Interviewer: What surface does the binder cover? The target is a PEGA domain-containing protein from Flavobacteriaceae, possibly just one domain of it, and the binder is a nanobody, each numbered sequentially along its chain.

Target: MKKILLLLCLFPFLMANQCNDDDDNGQVNCTQEARAGLNVTVHDAVTHAVLTESVTVVATEGTYIETLELIPGSDIFSGAWERQGSYVLTVSKEGYQTYTSETIVVTADVCHVIPQNVMVQLVPQ

Starting nanobody: QVQLQESGGGLVQPGGSLRLSCAASGTDLSISIVGWYRQAPGKERELVASISFDGSTHYAESVEGRFTISRDNVKNTLYLQMNSLKPEDTAMYYCRDYVRKSWGQGTQVTVSS

Predicted complex (target, then binder):
């Protein structure tokens, strides 16, 4: 009885080895959609209210300059679509102190940029 | 080089219908966020409708229930079906690719009796 149980454990172990051979294909299947490397939300630093109206979000890397666009139906300013880089954000709105970020690094895996989600708080003037 | 070409604008009576088309080249609309904007004389350009990668749509409140955005991925073409048109819908209508940051040249829609 107990010796037969040991033989049964060996059969499951052999079956697991066969499954591993199917996984050695190494094929990577990427989703096709473009992904934003930078996703920025903007709030009032005092009230925490979401700010979208007349807000300007600019990403720079050397001579590269991009204005991030508010995604329809969202509170998110998005850009750096499939673009790796080291960005500085400048965020402005009338009546607020202009915000400048530290460097934000956007990297990628084999398929897409790895999104950087940034929350910015604007200080009222 | 990305090109977006709008068509289907024209003069129509109140309550009429139009279908706008935006033919794209140099970009794949199926993997982008795309939409329609409009600009009336003396006004800022405003969002009308958008469609994202997964087919999710968003409409301006002023057009919801009257306009339908759609995309034909085989023809690489964006559409705007406009029903129950009002004089307030009079504007130049523009196609937008959010990923490529591209605009079309626009097509004029005029709703007048």
């Amino acid at each position: 009885m107990k010796k037969i149980l040991l033989l049964l454990c060996l059969f499951p172990f052999l079956m697991a080895n066969q499954c591993n051979d199917d996984d050695d294909n190494g094929q990577v299947n990427c989703t096709q959609e473009a992904r934003a490397g930078l996703n920025v939300t903007v709030h009032d630093a005092v009230t925490h209210a979401v700010l979208t109206e007349s807000v300007t979000v600019v990403a720079t890397e050397g001579t590269y300059i991009e204005t991030l666009e508010l995604i329809p139906g969202s509170d998110i300013f998005s850009g750096a679509w499939e673009r790796q880089g080291s960005y500085v954000l400048t965020v402005s709105k009338e009546g607020y102190q202009t915000y400048t970020s530290e460097t934000i690094v956007v990297t990628a895996d084999v398929c897409h940029v790895i999104p950087q989600n940034v929350m910015v708080q604007l200080v009222p003037q | 080089q990305v090109q977006l070409q709008e068509s289907g604008g024209g003069l129509v009576q109140p309550g009429g219908s139009l279908r706008l088309s935006c033919a794209a080249s140099g970009t794949d609309l199926s993997i982008s966020i795309v939409g329609w904007y409009r600009q009336a004389p003396g006004k800022e350009r405003e969002l009308v409708a958008s469609i994202s990668f997964d087919g999710s749509t968003h409409y301006a409140e002023s057009v919801e229930g009257r306009f339908t955005i759609s995309r034909d991925n085989v023809k690489n073409t964006l559409y705007l079906q406009m029903n129950s048109l009002k004089p307030e819908d009079t504007a130049m209508y523009y196609c937008r690719d959010y990923v490529r940051k591209s605009w079309g040249q626009g097509t004029q829609v005029t709703v007048s009796s």

Designer: It covers the target's loop from T31 to A34, a stretch from E66 to G73 that runs from strand into loop, and W81. The target's E33, E66 and E69 make this surface acidic, while its A34, I71, P72 and W81 offer nonpolar patches. Every structure and outcome here is a model's prediction, with no experiment behind it.

Interviewer: How does I31->G + F53->W compare with the starting design?

Designer: The nanobody's I31, in CDR1, rests against target Q32 and E33 and makes a backbone-to-backbone hydrogen bond with target A34. Its F53, in CDR2, lies against target E33. Predicted affinity increases, making this variant the incumbent, the design to beat. Glycine gives up the side-chain packing but keeps the hydrogen bond, and tryptophan still meets E33. A more flexible backbone or a broader ring could explain the gain.

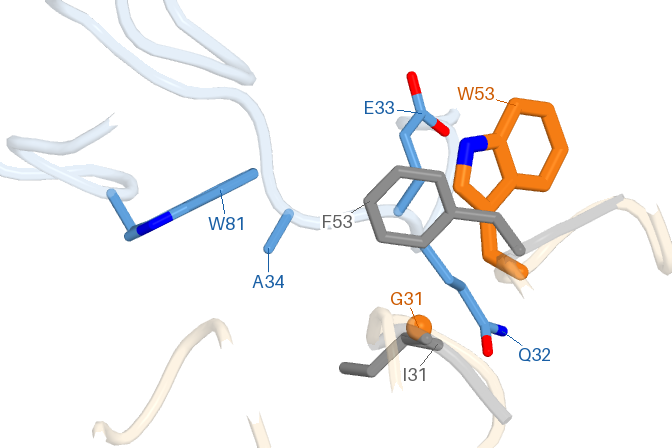
I31->G + F53->W near target Q32, E33, A34 and W81, with old side chains gray, new ones orange and target residues blue. The close-ups each come from a single predicted structure, whose polar contacts are dashed; the discussion ignores those that don't recur across predictions.

Interviewer: What about G31->D + R96->Y?

Designer: G31 holds that backbone bond to target A34, and R96 in CDR3 forms a salt bridge with target E69. Computed binding goes down sharply, and the model finds no reliable placement for the nanobody. Removing a positive charge and adding a negative one probably suits this acidic surface poorly.

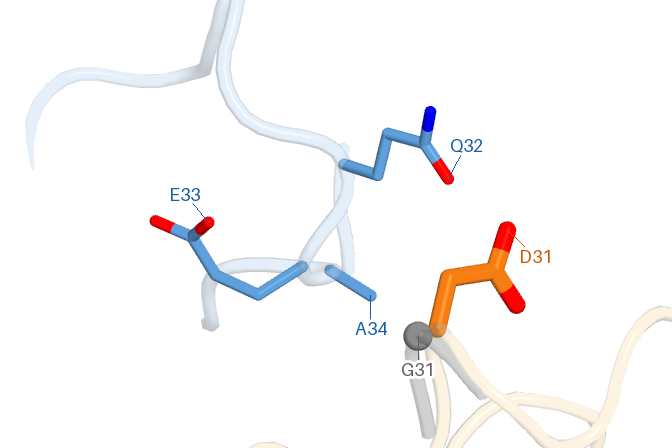
G31->D beside target Q32, E33 and A34, overlaid on the earlier design's pose.

Interviewer: And Y98->E + V99->I, both in CDR3?

Designer: In the incumbent, Y98 leans on target P72, and V99 on target A34 and W81. The variant underperforms badly in silico, with no dependable binding mode. Glutamate may be repelled by target E69, or isoleucine may crowd the valine's niche.

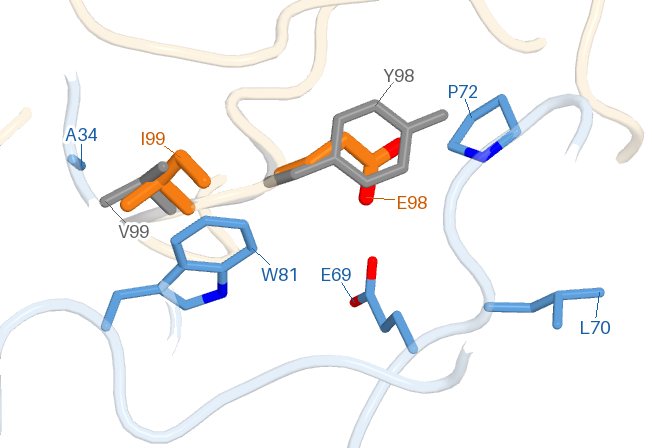
Y98->E + V99->I in the earlier pose, near target A34, E69, P72 and W81.

Interviewer: What happens with S30->R + V99->F?

Designer: S30 in CDR1 has no consistent partner at this stage, while V99 sits against target A34 and W81. There is a large decrease in predicted affinity, and the docking becomes uncertain. Phenylalanine may be too bulky there, although the arginine could also be responsible.

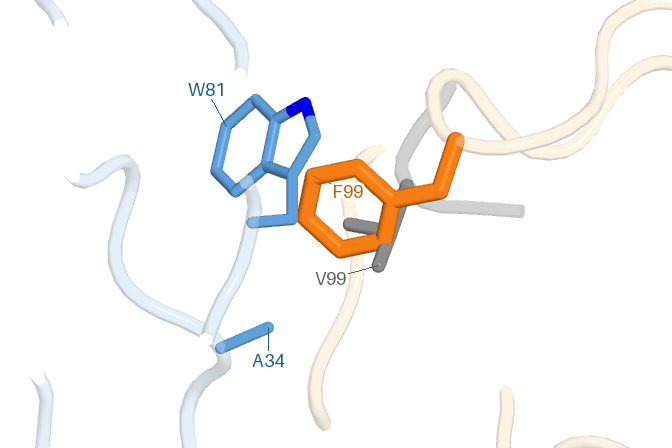
V99->F beside target A34 and W81, superimposed on the earlier pose.

Interviewer: Take S30->Y + G31->K + Y98->N.

Designer: S30 makes no lasting contact, G31 bonds to the backbone of target A34, and Y98 covers target P72. Computed binding goes far down, leaving no trustworthy pose. Small, polar asparagine is plausibly a poor partner for proline, but the added bulk in CDR1 may matter too.

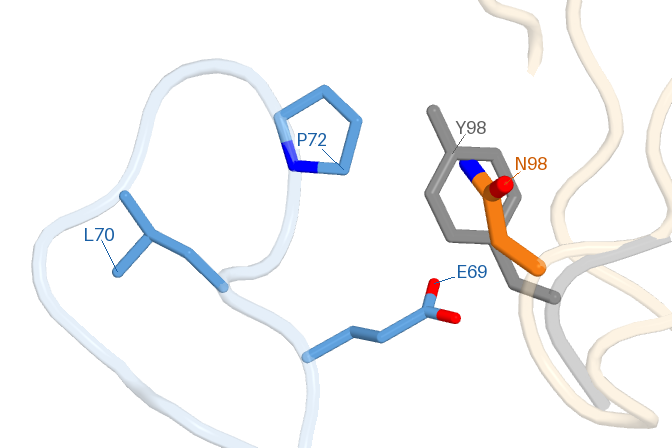
Y98->N near target E69, L70 and P72, overlaid on the earlier pose.

Interviewer: How does I33->L + H58->Y + Y98->F fare?

Designer: The nanobody's I33 in CDR1 touches target I71, H58 in CDR2 touches target P72 and G73, and Y98 touches P72. This variant outperforms the incumbent in silico and replaces it. Each new residue keeps the same partners, so the gain may come from fit. Leucine branches differently, tyrosine offers a larger ring, and phenylalanine sheds a hydroxyl beside a nonpolar patch. No substitution can be credited individually.

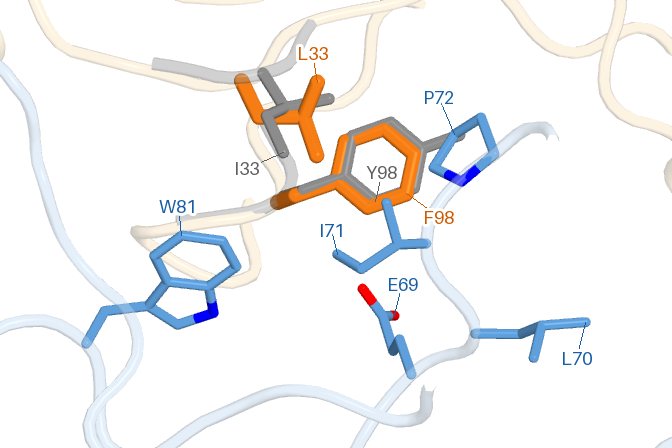
Y98->F and I33->L with target E69, L70, I71, P72 and W81.

Interviewer: From that incumbent, what does D28->A + L33->Y do?

Designer: D28 in CDR1 only grazes target Q32, and L33 lies against target I71. Predicted affinity decreases steeply. Alanine has no regular partner, and tyrosine still reaches I71. The contacts explain little, though a rigid ring may fit less well than leucine.

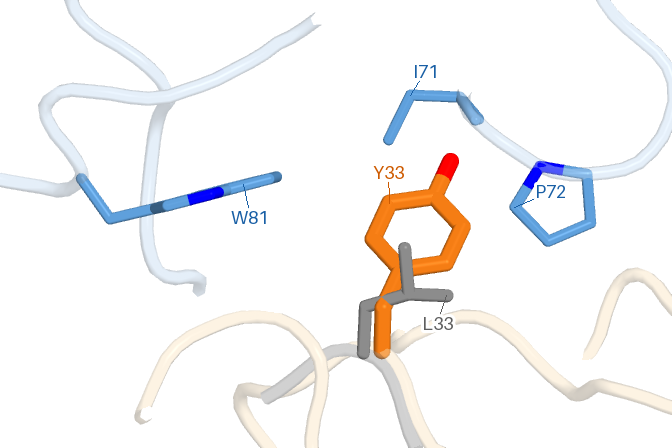
L33->Y beside target I71, P72 and W81.

Interviewer: And S50->G + R96->K?

Designer: S50 in CDR2 sits against target P72, and R96 pairs with target E69. Computed binding goes down a long way. Lysine keeps the salt bridge, while glycine loses touch with P72, which the nanobody's L33 now contacts. The missing serine may leave a gap, or lysine's amine may be a poor replacement for arginine's broad, hydrogen-bonding head.

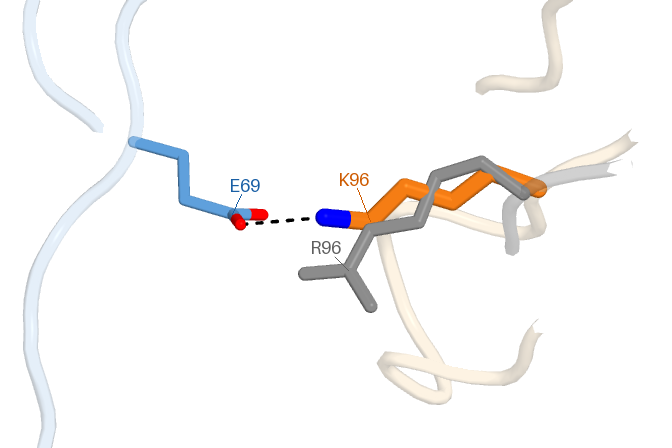
R96->K with target E69.

Interviewer: What comes of R96->F + F98->L?

Designer: R96 supplies the bridge to target E69, and F98 lays its ring on target P72. The variant underperforms by a wide margin in silico, and the model cannot settle on a complex. Both the charge pair and the aromatic face are removed, and either could matter.

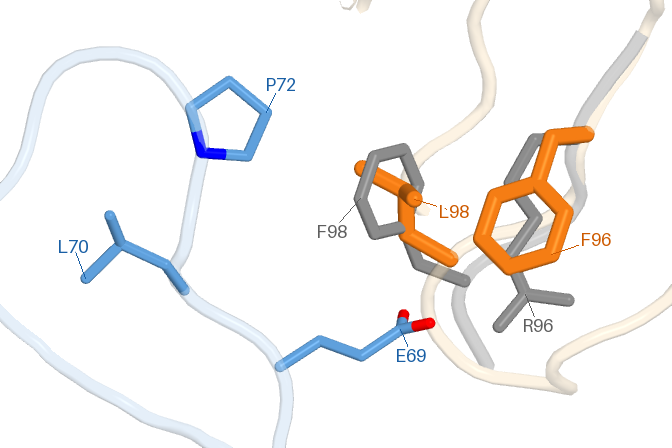
F98->L + R96->F in the earlier pose, near target E69, L70 and P72.

Interviewer: What about G31->I + L33->I + F98->Y, which restores the starting residues there?

Designer: G31 bonds to target A34, L33 meets target I71, and F98 meets target P72. Predicted affinity decreases. Yet I31 keeps the backbone bond and regains target Q32 and E33, I33 touches target W81 as well as I71, and Y98 stays on P72. Touching more of the target does not ensure a better prediction. The result supports G31, L33 and F98 as a set.

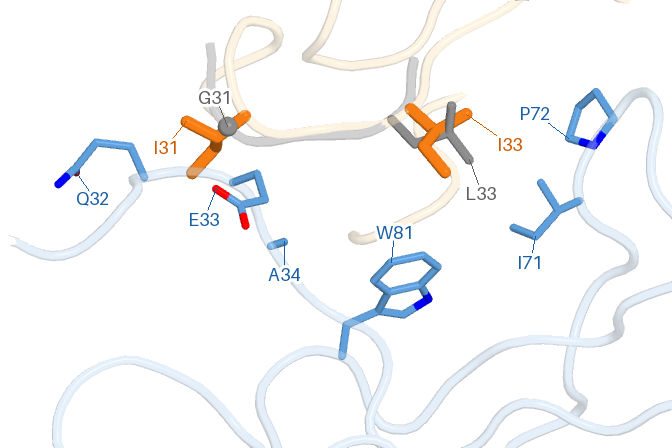
G31->I and L33->I near target Q32, E33, A34, I71, P72 and W81.

Interviewer: Consider R96->E + F98->H.

Designer: These replace the partners of target E69 and P72, respectively. Computed binding goes down drastically, and no convincing arrangement emerges. Glutamate would face another negative charge, and histidine offers proline a smaller, more polar ring, so both may contribute.

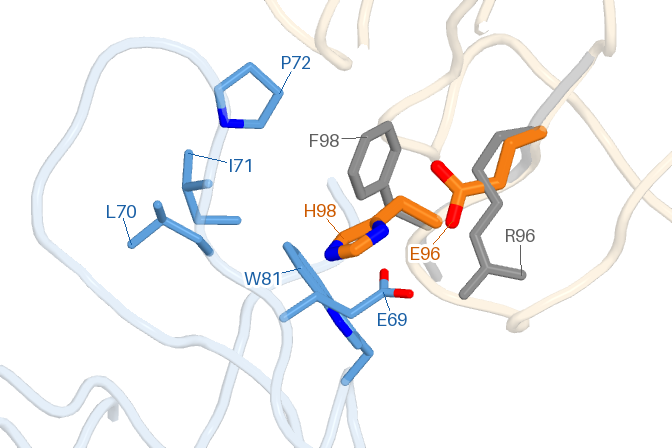
F98->H + R96->E overlaid on the earlier pose, near target E69, I71 and P72.

Interviewer: How about L33->I + Y58->H + V99->P?

Designer: L33 contacts target I71, Y58 spans target P72 and G73, and V99 touches target A34 and W81. In silico, the variant underperforms the incumbent. All those contacts survive, and I33 adds P72. Compact proline can apparently occupy the valine's place, but its backbone constraint or either reversion could account for the loss.

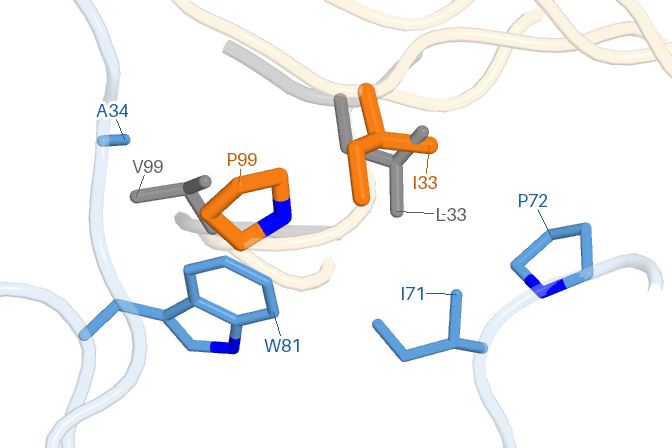
L33->I and V99->P with target A34, I71, P72 and W81.

Interviewer: And Y58->W + R96->K?

Designer: Y58 lies over target P72 and G73, while R96 bridges to target E69. Predicted affinity decreases greatly. The nanobody shifts position: tryptophan only brushes G73, lysine has no stable partner, and the nanobody's K101 loses its hydrogen bond to the backbone of target T67. Since lysine can keep the bridge in another variant, the larger ring may be what displaces the binder.

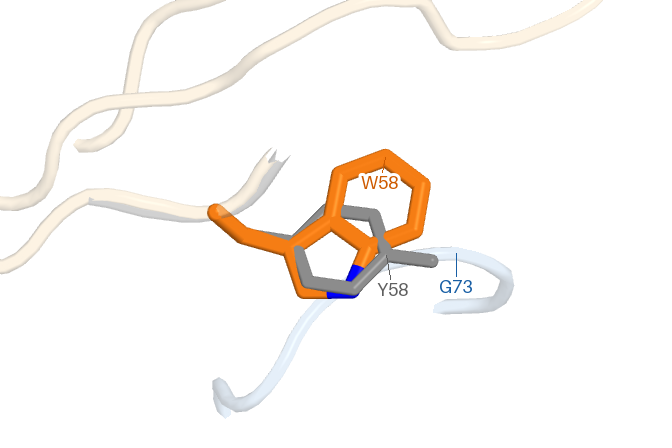
Y58->W near target G73, with the old binder laid onto the new pose.

Interviewer: What does R96->F + F98->M + V99->I give?

Designer: These CDR3 residues hold target E69, target P72, and target A34 with W81, respectively. Computed binding goes down heavily, without a credible pose. The loop remains rich in nonpolar side chains, which suggests that hydrophobicity cannot stand in for the charge and shapes it loses.

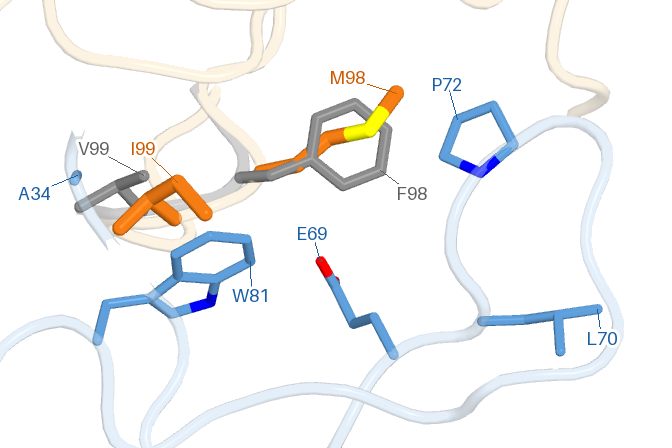
V99->I and F98->M in the earlier pose, near target A34, E69, P72 and W81.

Interviewer: What happens with L33->F + W53->Y?

Designer: The nanobody's L33 rests on target I71, and W53 on target E33. The variant strongly underperforms in silico. Both contacts persist and phenylalanine also reaches target P72, so no lost contact explains it. As with tyrosine, a ring at nanobody position 33 may fit awkwardly, or the smaller ring at 53 may cover less surface.

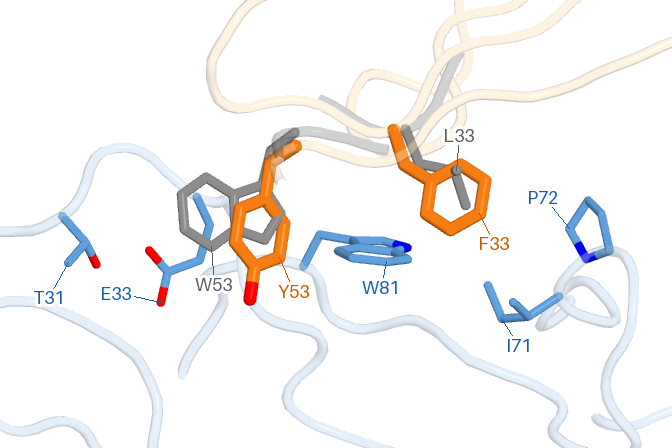
L33->F + W53->Y with target T31, E33, I71, P72 and W81.

Interviewer: And Y58->L + R96->Q + F98->H?

Designer: Y58 and F98 both touch target P72, Y58 also touches target G73, and R96 pairs with target E69. Predicted affinity decreases severely, and the nanobody's position is unresolved. Glutamine can hydrogen-bond but has no charge, and the aromatic cover around P72 shrinks, which probably compounds the problem.

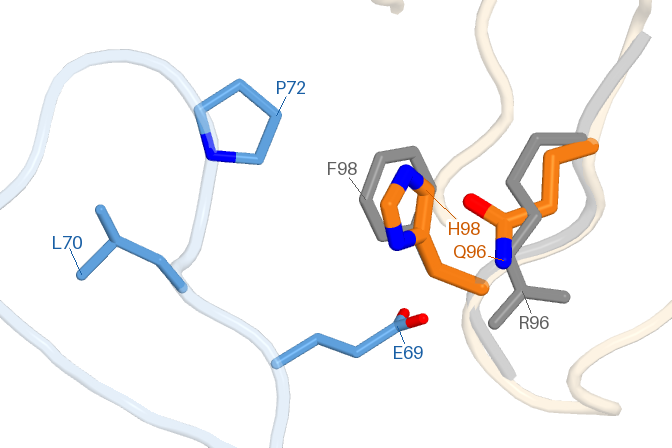
F98->H and R96->Q superimposed on the earlier pose, near target E69, L70 and P72.

Interviewer: How does V34->M + S52->T compare?

Designer: Neither the nanobody's V34 in CDR1 nor its S52 in CDR2 touches the target consistently. Computed binding goes up, and this variant becomes the incumbent. The new residues make no regular target contact either, so the interface offers no direct explanation. They might steady the loops that carry neighboring L33 and W53.

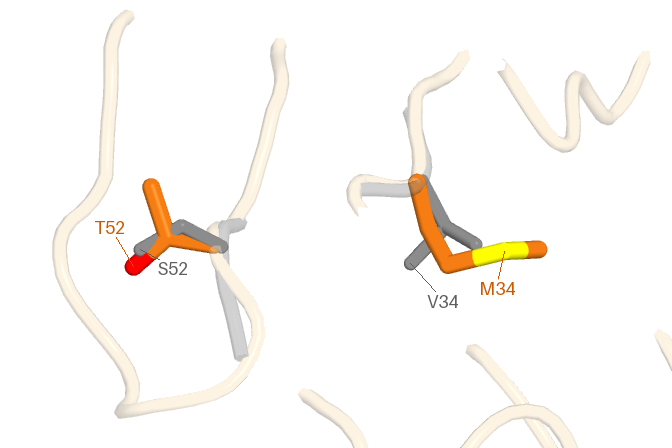
V34->M + S52->T, with no target residue close enough to be drawn.

Interviewer: What about L33->M + R96->K?

Designer: L33 sits against target I71, and R96 forms its bridge with target E69. The variant falls well behind, with a large decrease in predicted affinity. Methionine touches I71 and P72, and lysine keeps the bridge, but the nanobody's W53 loses a contact it has in the incumbent with target T31. Every lysine variant at 96 does poorly, hinting that charge alone is insufficient, although each carries another substitution.

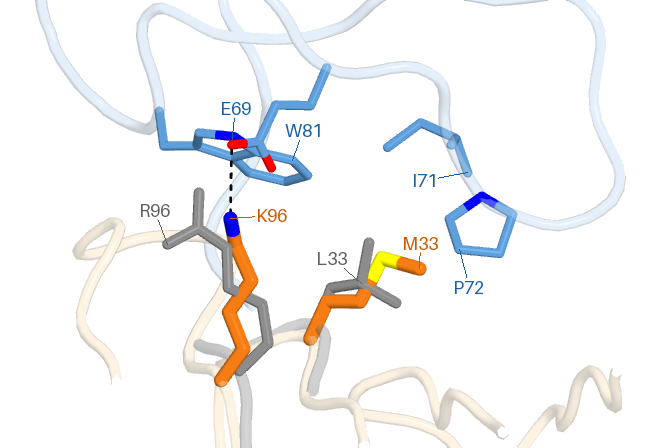
L33->M + R96->K near target E69, I71, P72 and W81.

Interviewer: Which design comes out best overall?

Designer: The one carrying I31->G + I33->L + V34->M + S52->T + F53->W + H58->Y + Y98->F. It far outperforms the starting design in silico, and its interface is predicted with confidence.

Final nanobody: QVQLQESGGGLVQPGGSLRLSCAASGTDLSGSLMGWYRQAPGKERELVASITWDGSTYYAESVEGRFTISRDNVKNTLYLQMNSLKPEDTAMYYCRDFVRKSWGQGTQVTVSS

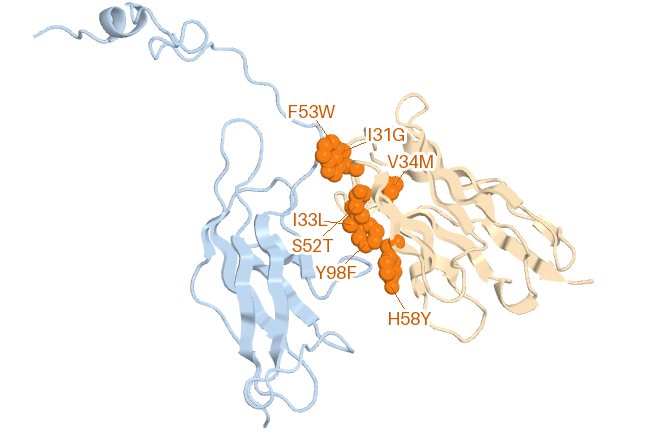
The whole final complex, with the target pale blue, the binder pale orange and side chains that differ from the start as orange spheres.

Interviewer: So what does this target want from a binder?

Designer: The predictions favor positive charge facing the acidic stretch. In the final design, the nanobody's R96 pairs with target E69, while its K101 bridges to E66 and E69 and hydrogen-bonds to the backbone of T67. They also favor snug packing around target P72, provided by the nanobody's F98, Y58, S50 and framework L47, with aliphatic L33 on target I71 and compact V99 on target A34 and W81.

At the other target loop, they favor the nanobody's broad W53 ring against T31 and E33, G31 bonding to the backbone of A34, and S30 hydrogen-bonding to Q32. Its M34 and T52 are worth keeping as a pair.

The predictions argue against replacing the nanobody's R96, even with lysine, and against acidic residues at 31 or 98, rings at 33, nonaromatic or more polar side chains at 98, and extra bulk at 58 or 99. Because every substitution comes with at least one other, these are patterns across variants rather than isolated effects.